Interviewer: The target is ribosome-binding factor A from Fulvimarina manganoxydans.

Target sequence: MRDDMDRIETLIRSRIEEDFTNVPIVRVDVKPDTDEDGEDILWVRVIFDGQPADLDRRAVLKSIGRLRDVLEDIDVYDFPVISFASLADVHAASSA

Starting minibinder: DEEEEEERKKFLRILLKLADIYFSALKNSKDPVERSANAYAIGIIADALLEVVKEYGEKKYFEEFIKIARKYMGN

Designer: All structures and binding outcomes here come from a model, and none is a measurement.

Interviewer: What happens with Asn38Leu and Ala41Ser, in the binder's second helix?

Designer: Predicted affinity stays about level. Asn38 only grazes target Trp43 and Ser83, whereas leucine rests against the tryptophan. Position 41 trades a faint contact with target Ile64 for equally faint ones with Ile82 and Ser83. The starting design remains the current lead.

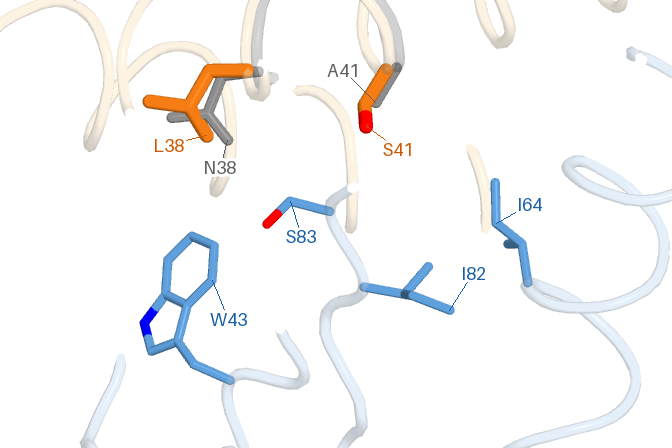
Asn38Leu and Ala41Ser near target Trp43, Ile64, Ile82 and Ser83, with old side chains gray, new ones orange and target residues blue. Each close-up shows one of several predicted models, with close polar atoms joined by dashes; some don't hold up in repeat predictions, and the text doesn't count them.

Interviewer: And Lys17Arg, in the first helix?

Designer: It ranks about the same and is not kept. Both side chains lie against target Phe79, and arginine adds a salt bridge to Asp35. Such bridges often yield little when water competes for the charges.

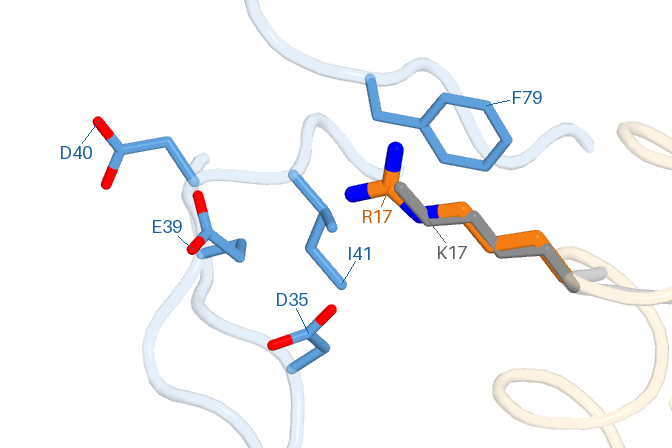
Lys17Arg beside target Asp35 and Phe79.

Interviewer: What about reversing a charge in the second helix with Glu34Lys?

Designer: The model sees no real difference, so the current lead stands. Glutamate merely brushes target Arg45, and lysine finds no lasting partner, so there seems little to lose.

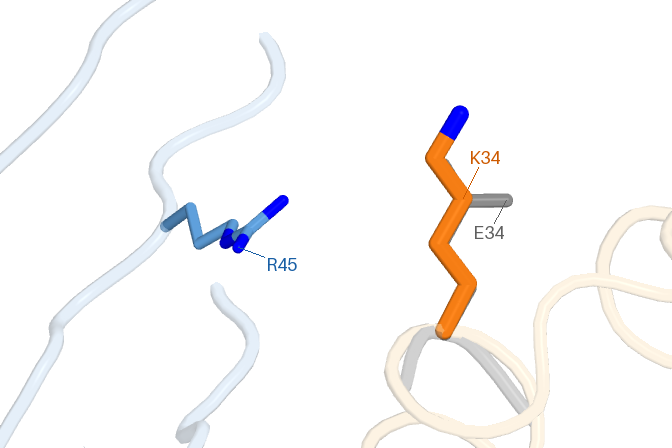
Glu34Lys near target Arg45.

Interviewer: How does Phe11Tyr fare together with Ser36Asn?

Designer: The pair is computed to be neutral and is set aside. In the first helix, Phe11 lies against target Leu61, Gly65 and Arg66, and the more polar tyrosine lets go of Leu61. In the second, either residue at 36 only skims target Asp89.

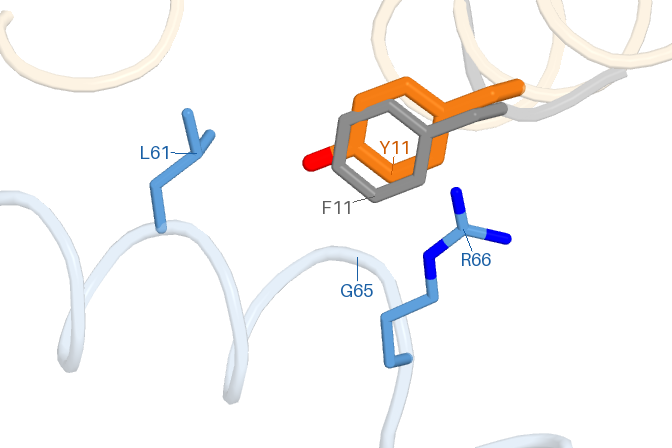
Phe11Tyr with target Leu61, Gly65 and Arg66.

Interviewer: What does Gly43Pro do in the second helix?

Designer: It is expected to hurt, and the glycine stays. Gly43 has just a glancing contact with target Arg57, and proline has no steady one. Elsewhere, binder Leu15 loses target Leu61, Tyr22 stops packing against Ile82, and Ala25 loses Trp43. Binder Phe11 and Leu15 gain target Ile64, and binder Asp31 pairs with Arg45. Proline cannot donate a backbone hydrogen bond, so it probably distorts the helix and shifts the whole fit.

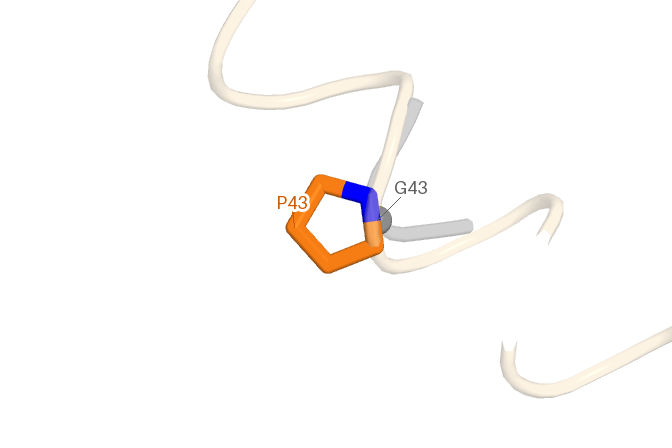
Gly43Pro, with no target residue near enough to draw.

Interviewer: And Leu18Gln, in the first helix?

Designer: By the model, this variant is less likely to bind, so it is dropped. Leu18 sits among target Ile64, Phe79 and Val81. Glutamine loses Val81 but forms hydrogen bonds to the backbone of Ile64 and Pro80, while binder Leu15 picks up Ile64. Those bonds presumably fail to repay the cost of taking an amide out of water and into a hydrophobic patch.

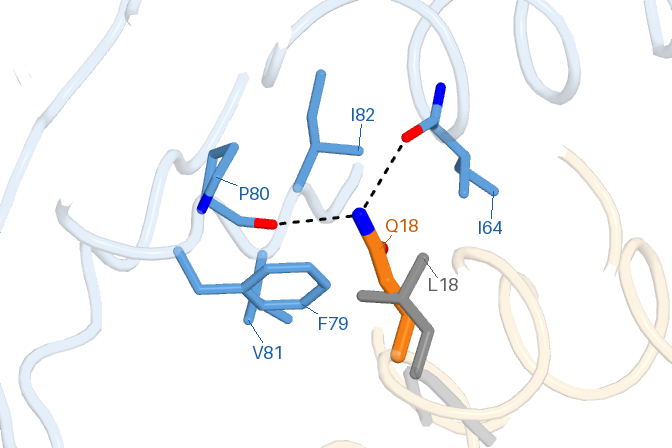
Leu18Gln among target Ile64, Phe79, Pro80 and Val81.

Interviewer: What comes of Ala41Met, in the second helix?

Designer: Predicted affinity rises, and this becomes the current lead. Alanine scarcely reaches target Ile64, while methionine settles against Val60, Ile64 and Phe84. Binder Phe11 also gains target Ile64 and binder Ile14 gains Arg68, though binder Val33 loses Val90. The long, flexible, nonpolar side chain likely fills a hollow that both alanine and the earlier serine leave open.

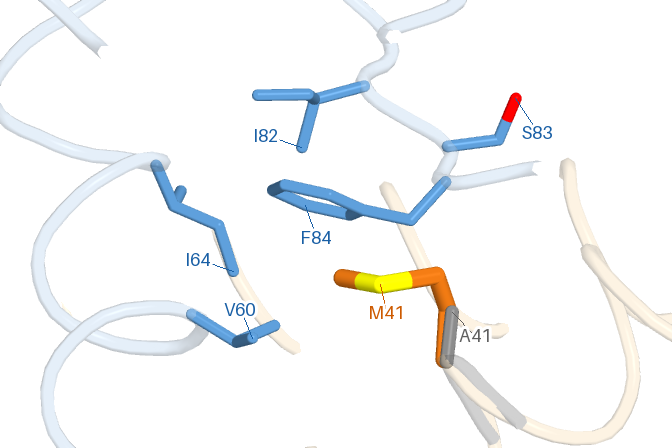
Ala41Met with target Val60, Ile64 and Phe84.

Interviewer: With Met41 in place, what does Lys17Arg do?

Designer: The ranking hardly moves. Arginine again keeps lysine's contact with target Phe79 and adds the salt bridge to Asp35, but the current lead retains lysine.

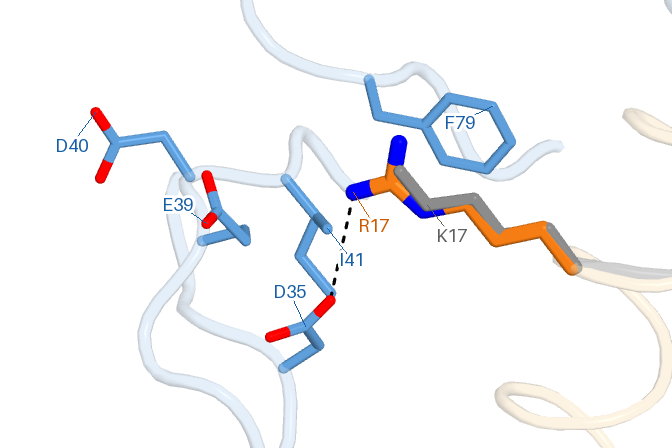
Lys17Arg near target Asp35, Glu39 and Phe79.

Interviewer: How about Ile21Tyr with Ser24Asp, both in the first helix?

Designer: Together they leave predicted affinity much as it is, and neither is adopted. Ile21 contacts target Ile41, Trp43, Phe79 and Val81. Tyrosine gives up Trp43 but gains a hydrogen bond to Asp35. Ser24 has a hydrogen bond to target Glu36, which aspartate loses, as one might expect between like charges. Binder Ala25 also loses Trp43, while Met41 gains target Ser83. The gains and losses may cancel.

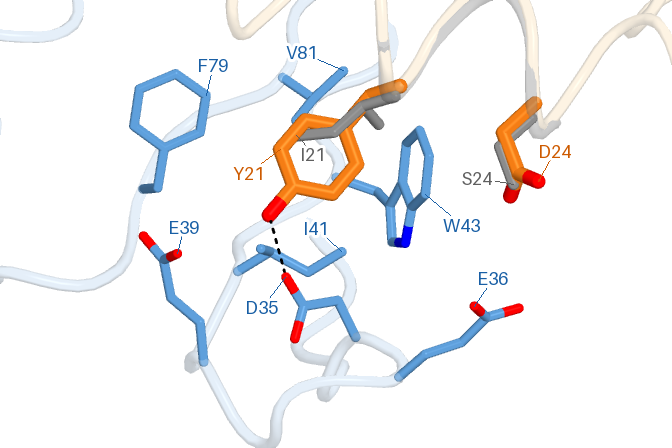
Ile21Tyr and Ser24Asp near target Asp35, Glu36, Trp43 and Phe79.

Interviewer: And Lys17Arg combined with Ala69Arg, in the third helix?

Designer: This variant ranks higher, so the current lead now carries both alongside Met41. Arg17 makes its familiar contacts with target Asp35 and Phe79, while neither alanine nor arginine at 69 touches the target steadily. Since Lys17Arg alone is neutral in the same background, Arg69 appears to contribute, by itself or through the pairing. The contacts do not explain how, though extra positive charge might suit this acidic target.

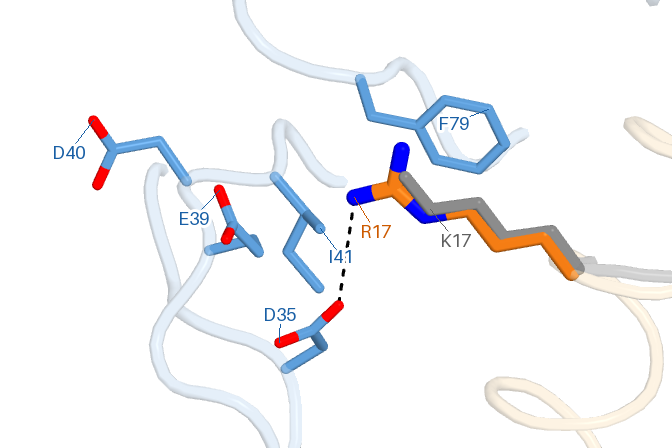
Lys17Arg, one substitution of the pair, beside target Asp35 and Phe79.

Interviewer: What about Ser24His with Ala48Tyr?

Designer: They are expected neither to help nor to hurt, and are not retained. Histidine preserves serine's hydrogen bond to target Glu36 and also leans against that residue. In the second helix, tyrosine meets target Leu61 just as alanine does, so its ring finds no new partner.

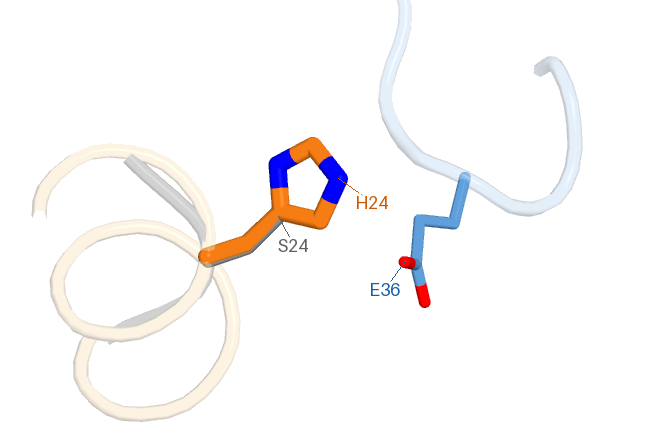
Ser24His with target Glu36.

Interviewer: How do Glu34Lys and Tyr40Phe fare in the second helix?

Designer: They rank alongside the current lead without replacing it. Position 34 has no stable target contact either way. Tyr40 covers target Pro52, Leu55 and Val60, and phenylalanine holds on to the leucine and valine, suggesting that the ring matters more than the hydroxyl.

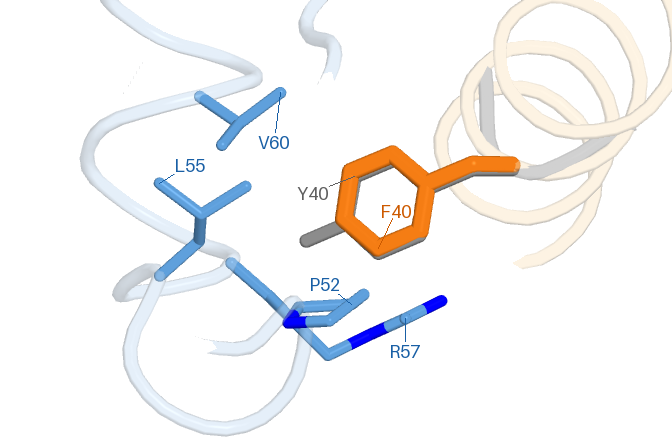
Tyr40Phe near target Pro52, Leu55 and Val60.

Interviewer: What happens with Tyr22Leu and Asp47Trp?

Designer: Predicted affinity is essentially unchanged, so both are left behind. In the first helix, Tyr22 touches target Trp43, Val81 and Ile82 and hydrogen-bonds to the Ile82 backbone, whereas leucine keeps only Val81. In the second, Asp47's salt bridge to target Arg57 gives way to tryptophan lying across Arg57, Arg58 and Leu61. Binder Met41 also gains Ile82 and Ser83. The new packing may offset the losses, but the effects cannot be separated.

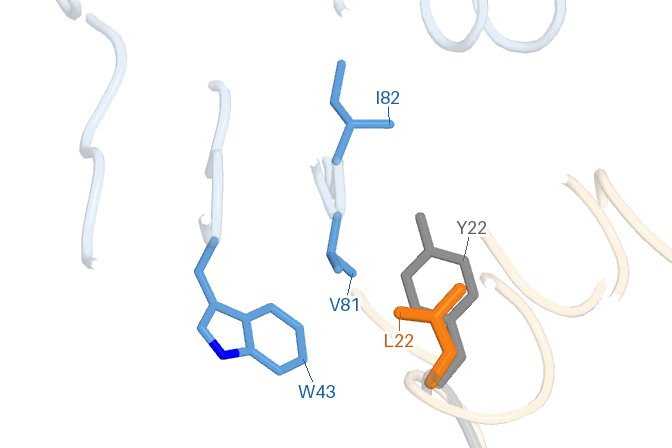
Tyr22Leu with target Trp43, Val81 and Ile82.

Interviewer: And Ser36Lys with Ile44Val, in the second helix?

Designer: The model finds binding about equally likely, and the current lead holds. Lysine forms a salt bridge with target Asp89, where serine has no consistent contact. Valine, though smaller than isoleucine, still reaches target Arg57, Val60 and Leu61.

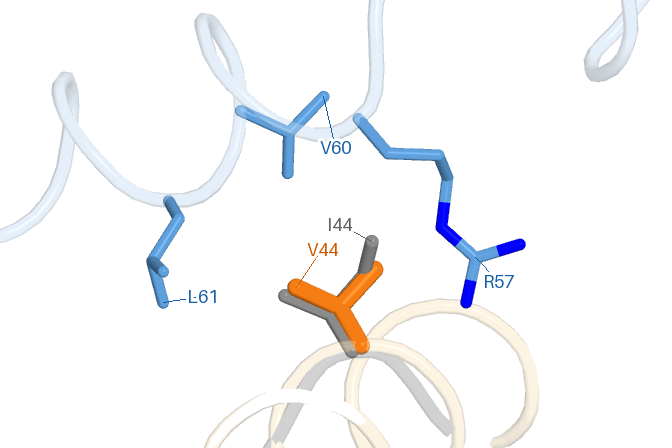
Ile44Val against target Arg57, Val60 and Leu61.

Interviewer: What does Ala48Tyr do alone?

Designer: It is computed to be neutral, and alanine stays. Both residues contact only target Leu61, so the position seems to have room for bulk without rewarding it.

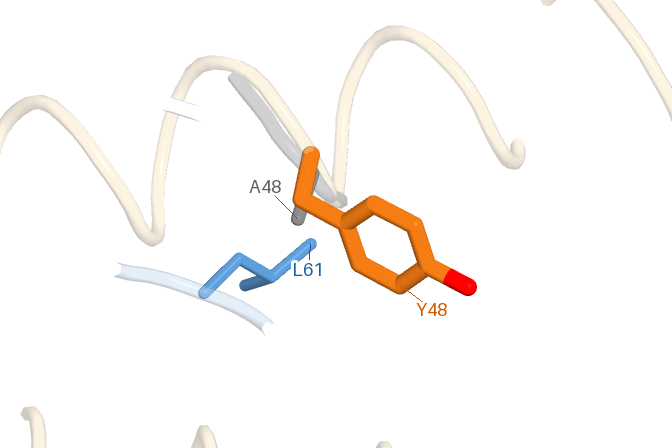
Ala48Tyr beside target Leu61.

Interviewer: How about Tyr40Phe with Asp47Leu?

Designer: The ranking is similar, and the pair is not taken up. Here phenylalanine keeps tyrosine's contacts with target Pro52, Leu55 and Val60. Leucine gives up the salt bridge and only brushes target Arg57, while binder Leu15 loses Ile64. That bridge therefore looks dispensable, at least in this combination.

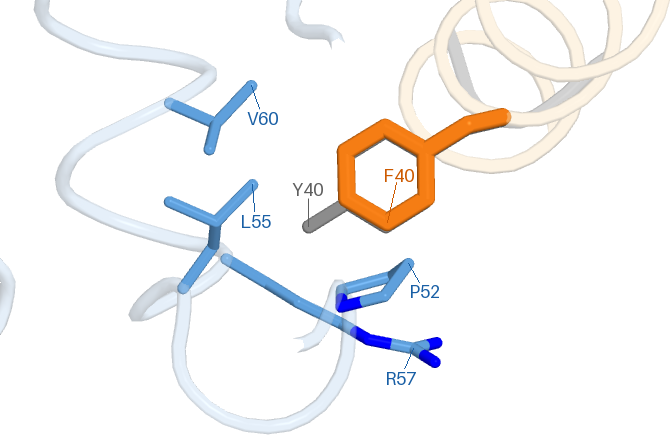
Tyr40Phe with target Pro52, Leu55, Arg57 and Val60.

Interviewer: And Glu5Lys with Ala37Ser?

Designer: Predicted affinity holds steady, leaving the current lead in place. Position 5, in the first helix, has no regular target contact before or after. In the second helix, Ala37 lightly touches target Ser83 and Phe84, and serine makes a hydrogen bond to the Phe84 backbone. That bond may simply replace one to water.

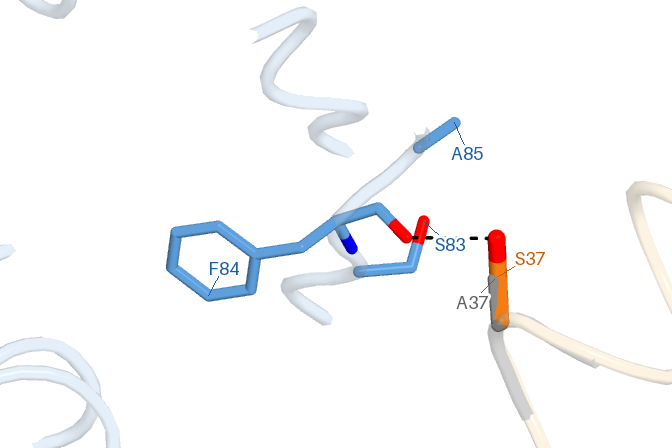
Ala37Ser near target Ser83, Phe84 and Ala85.

Interviewer: What comes of Ile44Leu?

Designer: It ranks about level and is not carried forward. Leucine meets target Arg57, Val60 and Leu61 as isoleucine does, although binder Leu15 and Met41 both lose target Ile64. Along with the valine variant, this suggests that the site accepts several aliphatic shapes.

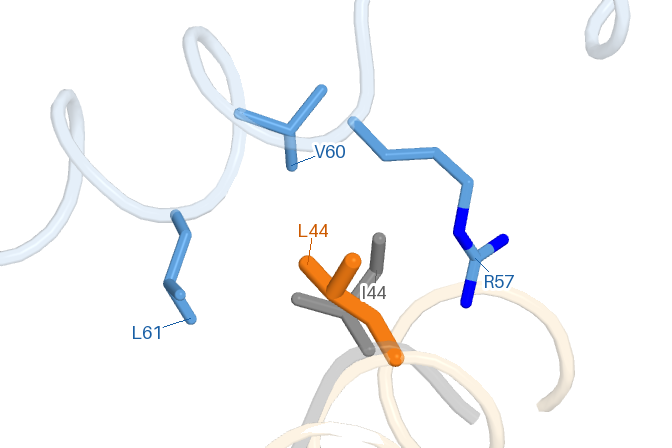
Ile44Leu with target Arg57, Val60 and Leu61.

Interviewer: And Leu18Ala?

Designer: The model shows no clear change, and leucine stays. Alanine keeps target Phe79 but loses Ile64 and Val81. Binder Ile14 takes up Ile64 as Phe11 and Leu15 release it, Phe11 gains target Lys62, and binder Tyr40 loses Val60. The earlier glutamine penalty thus seems to reflect polarity more than lost leucine packing, though that variant is built on the starting design.

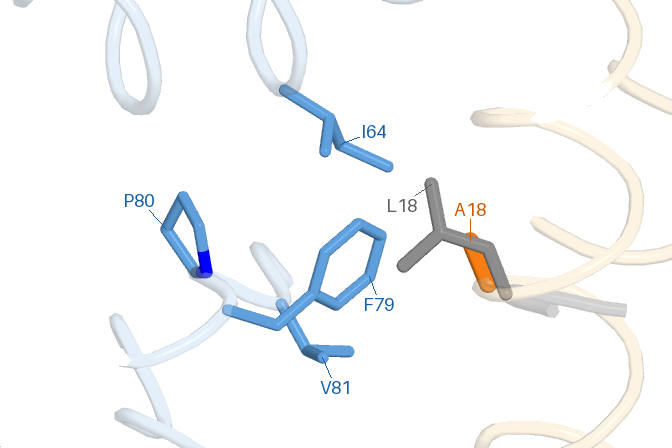
Leu18Ala near target Ile64, Phe79 and Val81.

Interviewer: Which design comes out best overall?

Designer: The one carrying Lys17Arg, Ala41Met and Ala69Arg. It ranks far higher than the start, and the model is confident of its interface.

Final sequence: DEEEEEERKKFLRILLRLADIYFSALKNSKDPVERSANAYMIGIIADALLEVVKEYGEKKYFEEFIKIRRKYMGN

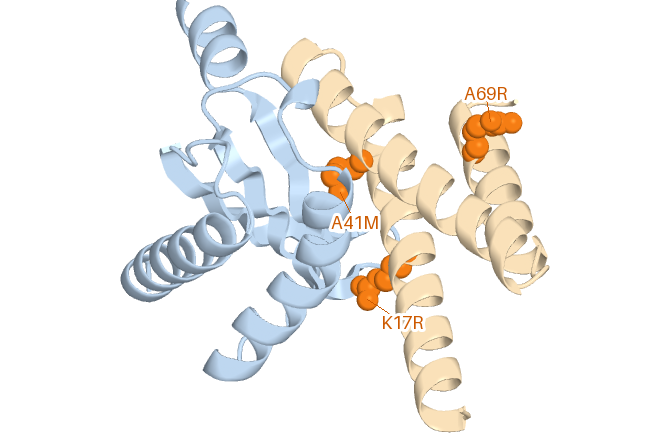
The final complex, with the target pale blue, the binder pale orange and side chains that differ from the start as orange spheres.

Interviewer: What does this target want from a binder?

Designer: The predictions favor nonpolar side chains from the first two helices, covering target Val60, Leu61 and Ile64 and the strand surface around Trp43, Phe79, Val81 and Phe84. The clearest gain comes from methionine at binder position 41. Binder Phe11, Ile14, Leu15, Leu18, Ile21 and Tyr22 supply much of the remaining packing, along with an aromatic ring at 40 and an aliphatic residue at 44.

Around that core, binder Arg17 pairs with target Asp35, binder Asp47 with target Arg57, and binder Ser24 and Tyr72 with target Glu36. Added salt bridges and hydrogen bonds show little predicted benefit in themselves, although arginines at 17 and 69 are favored together. The predictions argue against proline at 43, within the second helix, and against glutamine at 18, where a nonpolar residue, even a small one, appears to suit the target better.